The binder covered a patch of the NYN domain-containing protein from Dehalococcoides mccartyi made up of an exposed helix, the neighbouring strands and a second helix to one side. It was a 125-residue nanobody, and all three of its CDRs reached this surface.

Target sequence: MMSGVLSSTRNVYTKVMVFIDAGYLKSSLESYHMGGIIDYSKIIEKLVNGRQLLRTYYYTAKIEKPPTPLWERLQQEQQRLFSSIAHQPYMEVRLGRLQFTKDGEAHQKGVDVLIAIDMLRFAIKHNYDTAILLSGDGDFADIIRMVKDEGRLVEIATFDGSKSFALQSSCDVCTEITKEWLKDCHK

Starting nanobody: DVQLVESGGGLVQPGGSLRLSCAASGRMDFYDVIGWFRQAPGKAREFVVAIVNNVILKDAVSLEGRFTISRDNAKNTVYLQINSLRPEDTAVYYCASLDLLKTPNYNDPRAYDYWGQGTLVTVSS

Residues are numbered sequentially along each chain, not by an antibody scheme. All structures and changes in binding described here were computed, and none was checked by measurement. Each variant was built on the best design so far, the baseline, and compared with it.

## Variant 1: V55D and L100F

The binder's V55, in CDR2, lay against target L70 and R73, while L100, in CDR3, touched target L70 and W71. After V55D and L100F, the predicted affinity was lower, and the starting design remained the baseline. No reliable pose emerged. A carboxylate beside a leucine or a bulky ring in a snug site could each have been responsible.

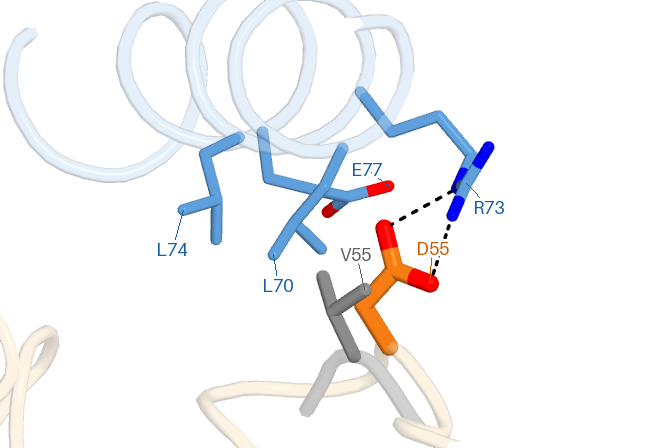
V55D near target L70, R73, L74 and E77, with the old side chain in gray, the new one in orange and target residues in blue. Dashes in these pictures mark polar contacts in a single prediction; the discussion ignores those that don't recur across predictions.

## Variant 2: Y31W and V55L

In CDR1, Y31 rested on target W71 and L98 and hydrogen-bonded to Q78, and V55 still met L70 and R73. With Y31W and V55L in place, predicted binding fell sharply, so neither was kept. The complex could not be modelled with confidence. Both substitutions added bulk and tryptophan lacks the tyrosine hydroxyl, so crowding or a lost hydrogen bond was plausible.

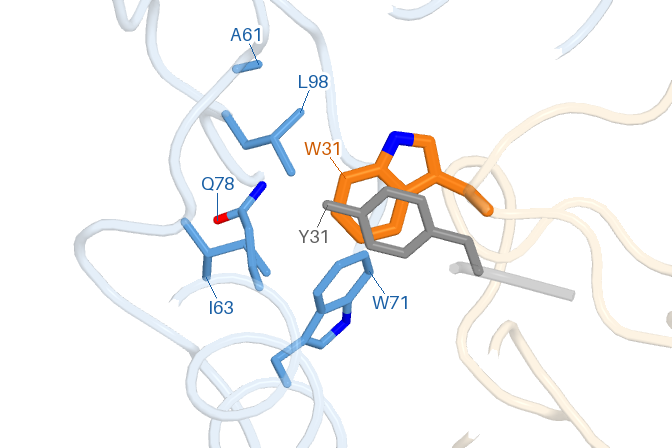
Y31W with target A61, I63, W71, Q78 and L98.

## Variant 3: F30Y and L57F

The binder's F30, in CDR1, sat on the target helix at L74, E77 and Q78, and L57, in CDR2, touched target L70. By the model's reckoning, the F30Y and L57F variant was a much weaker binder than the baseline, and it was dropped. Its placement was uncertain. The added hydroxyl may have been hard to bury, or the ring at 57 too large.

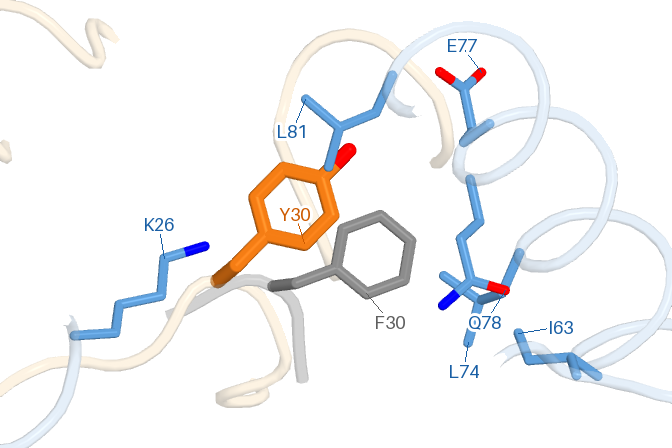
F30Y laid onto the earlier pose, with target K26, I63, L74, E77, Q78 and L81.

## Variant 4: G26P and L57I

The binder's G26, in CDR1, had no lasting contact, and L57 leaned on target L70. With G26P and L57I, the binder ended up binding better in the prediction, and this became the baseline. P26 now touched target H33, while I57 kept the contact with L70. Proline may have stiffened the loop as well as adding contact, though its effect could not be separated from the isoleucine's.

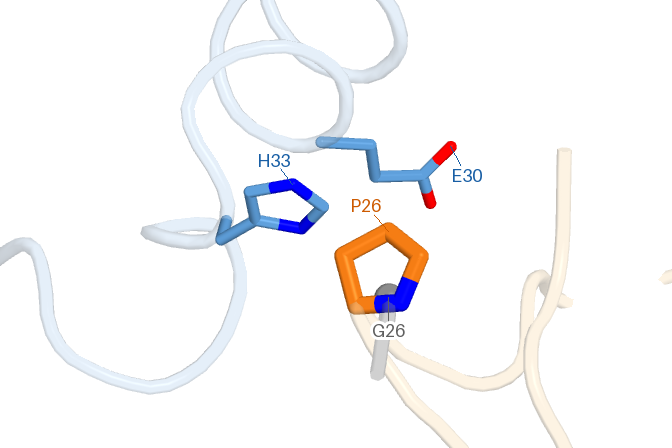
G26P with target E30 and H33.

## Variant 5: F30L, I56G and P104H

F30 covered target L74, E77 and Q78, I56 in CDR2 only grazed R73, and P104 in CDR3 lay against target G104. For F30L, I56G and P104H together, predicted binding was far lower, and the baseline stood. No dependable pose was found. Losing the aromatic ring or loosening CDR2 with glycine might have done it, but the blame could not be assigned.

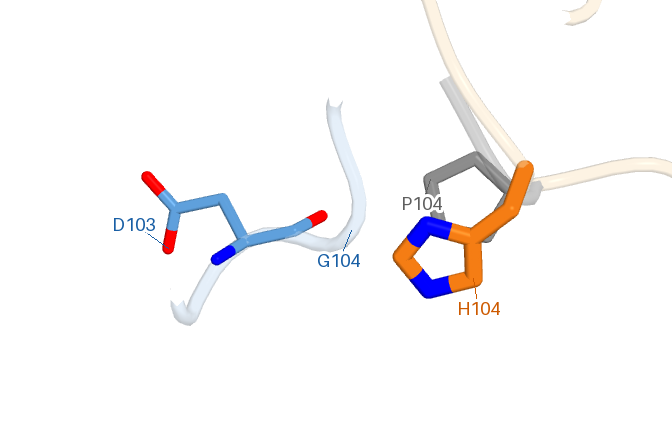
P104H laid onto the earlier pose, with target D103 and G104.

## Variant 6: P26N and F30K

The binder's P26 touched target H33, and F30 lay along L74, E77 and Q78. After P26N and F30K, the computed affinity was much lower, and both were discarded. The nanobody adopted a different pose, with N26 making no stable contact and K30 just brushing target E150. Lysine was probably a poor replacement for a ring lying on the helix, although the proline was lost too.

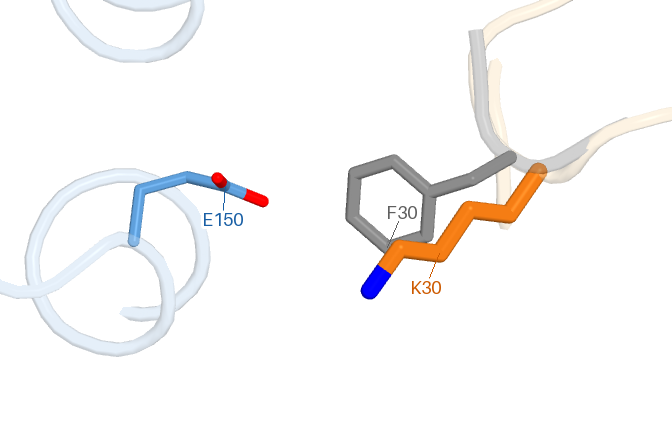
F30K near target E150, with the old binder laid onto the new pose.

## Variant 7: M28D, K58N and T103N

The binder's M28, K58 and T103, one in each CDR, had no consistent contact with the target. With M28D, K58N and T103N in place, predicted binding rose, and all three entered the baseline.

D28 settled against target G36, while neither asparagine engaged the target. Nearby, P26 moved from target H33 to I37, and R27 stopped packing against G35 and G36. A better seating of CDR1 on this target loop may have helped, but no substitution was tested alone.

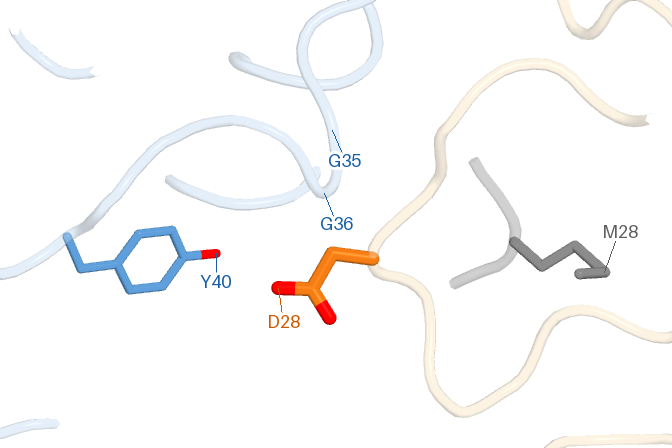
M28D with target G35, G36 and Y40, the old binder laid onto the new pose.

## Variant 8: F30L, I56T and I57N

F30 by now reached target L81 as well as L74, E77 and Q78. I56 skimmed R73, and I57 touched L70. The model rated the F30L, I56T and I57N variant a far weaker binder than the baseline, which was retained.

L30 no longer reached L81, N57 left L70, and both T56 and N57 only grazed R73. The binder's V55 lost L70 and L74, and L101 lost its backbone hydrogen bond to target A106. A salt bridge from D29 to target K26 and a contact from V52 to L70 appeared. These apparently could not offset the thinner hydrophobic cover on the helix.

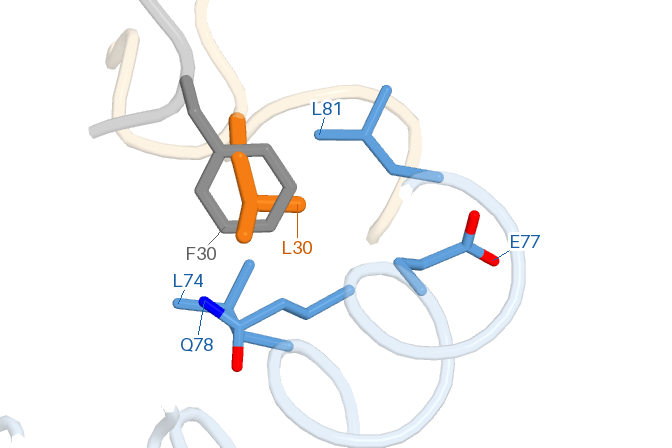
F30L with target L74, E77, Q78 and L81.

## Variant 9: I56Y

The binder's I56 was at the very edge of target R73. As for I56Y, the binder was predicted to bind about as well as before, and isoleucine stayed. Tyrosine made the same glancing contact, suggesting that this side chain pointed mostly away from the interface.

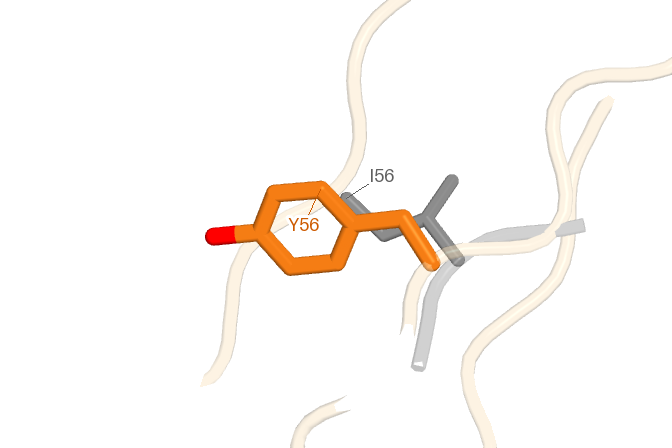
I56Y, with no target residue close enough to be drawn.

## Variant 10: Y106K

The binder's Y106, in CDR3, rested against target L70. For Y106K, modelled binding was far lower, and the substitution was rejected. No trustworthy pose remained. Since this was the only change, lysine itself seemed unsuitable here, perhaps because it brought a positive charge close to a hydrophobic patch.

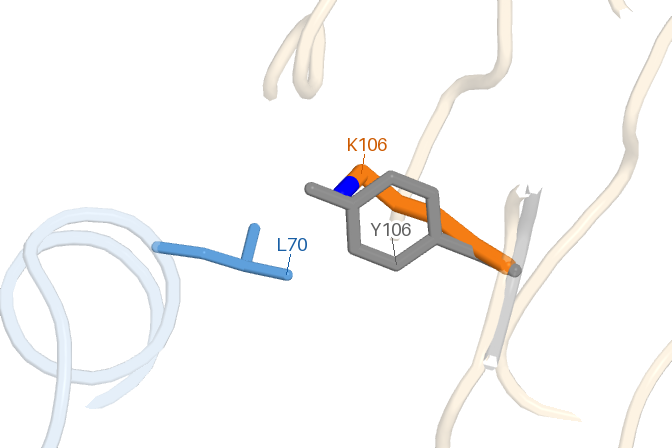
Y106K laid onto the earlier pose, with target L70.

## Variant 11: R27P and L100R

The binder's R27, in CDR1, shared a backbone hydrogen bond with target G35, and L100 touched W71. After R27P and L100R, the predicted affinity was much lower, leaving the baseline unchanged. The model found no convincing arrangement. Proline restricts the backbone and has no amide hydrogen to donate, while arginine put a charge into a nonpolar site, so either could have interfered.

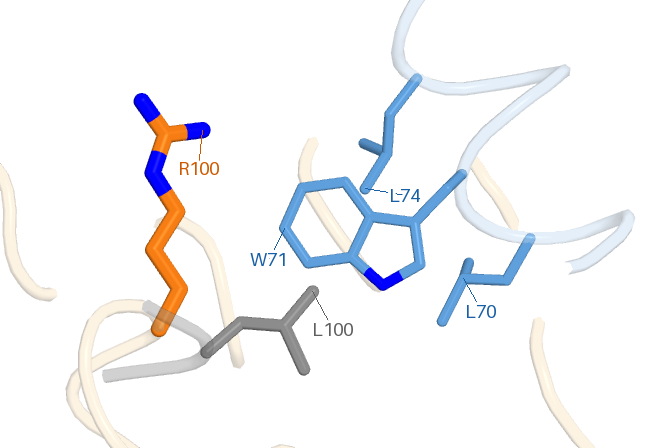
L100R laid onto the earlier pose, with target L70, W71 and L74.

## Variant 12: P104R

The binder's P104 touched the target's G104. With P104R in place, predicted binding stayed level, and proline was retained. R104 spread over target W71, F100 and G104 and formed a backbone hydrogen bond with G104, while the binder's F30 lost L81. The new contacts brought no net benefit, possibly offset by that loss or by a more flexible loop.

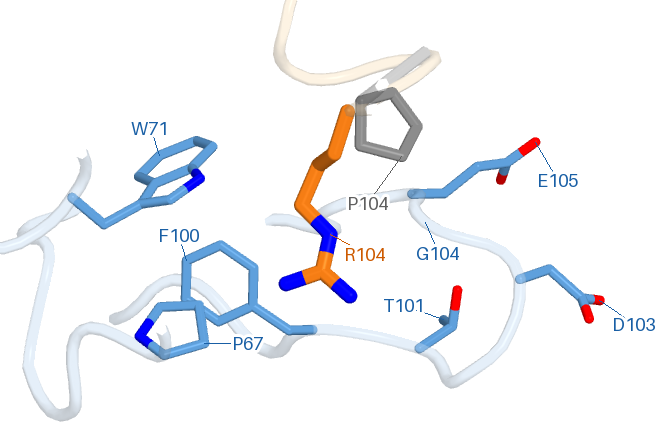
P104R with target P67, W71, F100, T101, D103, G104 and E105.

## Variant 13: V52L

The binder's V52, in CDR2, sat against target L74. By the model's reckoning, V52L made a much weaker binder than the baseline, and it was not kept. The pose could no longer be assigned reliably. Leucine is also hydrophobic but is longer and branches differently, so the likely problem was shape in a tight space.

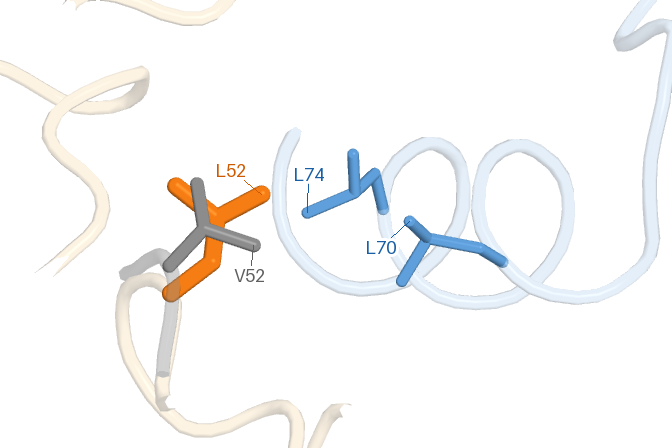
V52L with target L70 and L74.

## Variant 14: Y31H and L100D

Y31 lay on target W71 and L98 with its hydrogen bond to Q78, and the binder's L100 also touched W71. With Y31H and L100D, the binder ended up binding far worse in the model, and both were set aside. There was no credible pose to inspect. Both replacements were smaller and more polar, which probably left W71 without suitable partners.

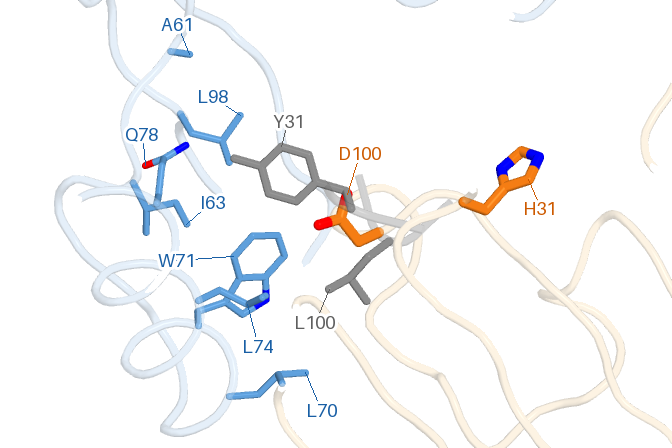
Y31H and L100D laid onto the earlier pose, with target A61, I63, L70, W71, L74, Q78 and L98.

## Variant 15: P104I and Y106N

The binder's P104 met target G104, and Y106 met target L70. For P104I and Y106N, predicted binding was steady, so the baseline did not change.

I104 touched W71 and G104 and hydrogen-bonded to the G104 backbone. N106 only brushed L70, and D29 gained a salt bridge to target K26. Either the gains compensated for the lost ring, or the ring was dispensable and the earlier trouble at 106 came from lysine's charge.

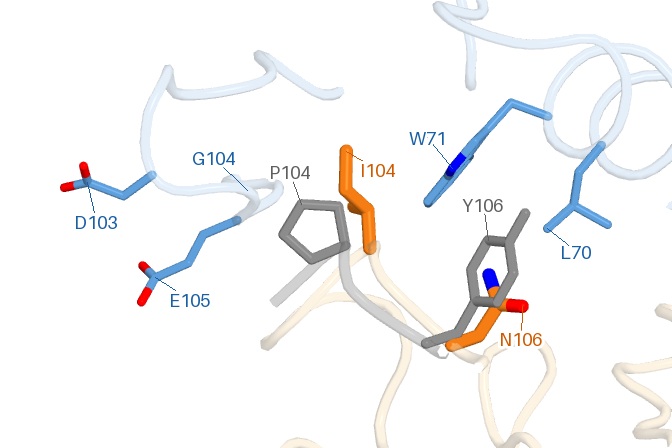
P104I and Y106N with target L70, W71, D103, G104 and E105.

## Variant 16: D32T

The binder's D32, in CDR1, had no persistent target contact. After D32T, the predicted affinity was higher, and this became the baseline. T32 made no lasting contact either, but R27 now lay against target E30. In the starting design D32 had been close to that same glutamate, so removing a negative charge may have eased repulsion and let the arginine approach.

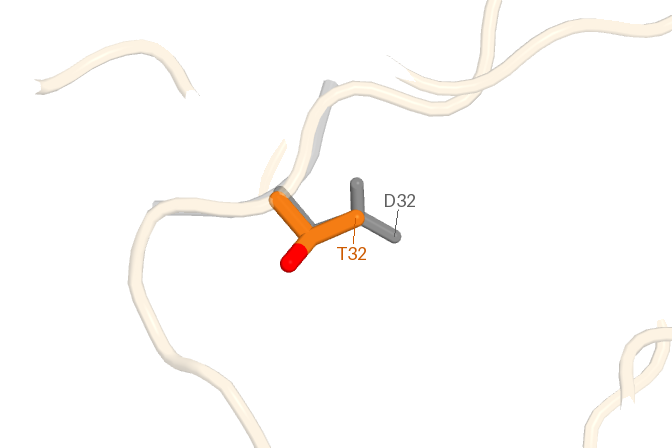
D32T, with no target residue near enough to be drawn.

## Variant 17: P26I and F30Y

The binder's P26 touched target I37 and shared a backbone hydrogen bond with G35, while F30 covered L74, E77, Q78 and L81. With P26I and F30Y in place, computed binding fell steeply, and neither was adopted.

I26 shifted to target E30 and H33, and Y30 kept only L81. R27 lost its backbone bond to G35, although D28 gained one to target K26 and L100 picked up L70. CDR1 appeared to have slipped from its seat, which either substitution could have caused.

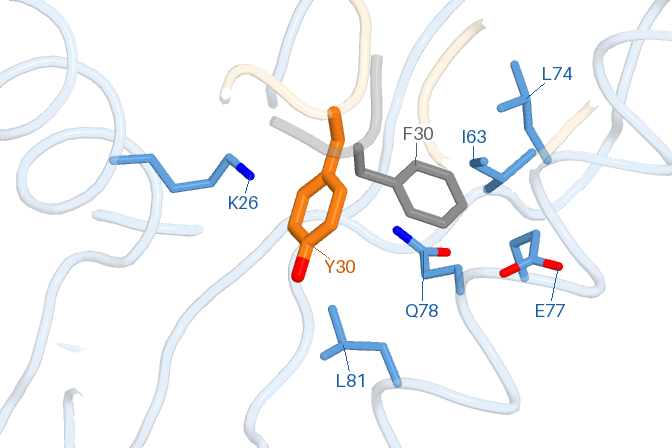
F30Y with target K26, I63, L74, E77, Q78 and L81.

## The final design and the target's preferences

The best design was variant 16, carrying G26P, M28D, D32T, L57I, K58N and T103N. It was predicted to bind far better than the start, with moderate confidence in the modelled interface.

Final nanobody: DVQLVESGGGLVQPGGSLRLSCAASPRDDFYTVIGWFRQAPGKAREFVVAIVNNVIINDAVSLEGRFTISRDNAKNTVYLQINSLRPEDTAVYYCASLDLLKNPNYNDPRAYDYWGQGTLVTVSS

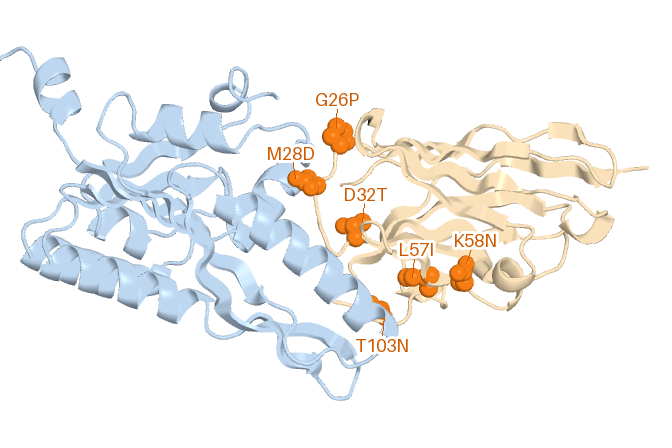
The final complex, with the target in pale blue, the binder in pale orange and side chains that differ from the start as orange spheres.

The predictions favored closely fitting hydrophobic side chains over the target's L70, W71 and L74. In the binder, that meant phenylalanine at 30 along the helix, tyrosine at 31 against W71 and bonded to Q78, valines at 52 and 55, isoleucine or leucine at 57, and leucine at 100. L101 added a backbone hydrogen bond to target A106. Every variant that altered 30, 31, 52, 55 or 100 was predicted to bind worse, though only V52L was tested alone.

The predicted gains came with changes around this core. The favored CDR1 had P26, R27 and D28 along target G35 to I37, a salt bridge from R27 to target E30, and a neutral threonine at 32. Position 56 tolerated tyrosine, and 104 tolerated arginine or, alongside Y106N, isoleucine. The predictions argued against extra bulk at 52, lysine at 106 and an acidic residue at 32, and more tentatively against any charge in the hydrophobic core.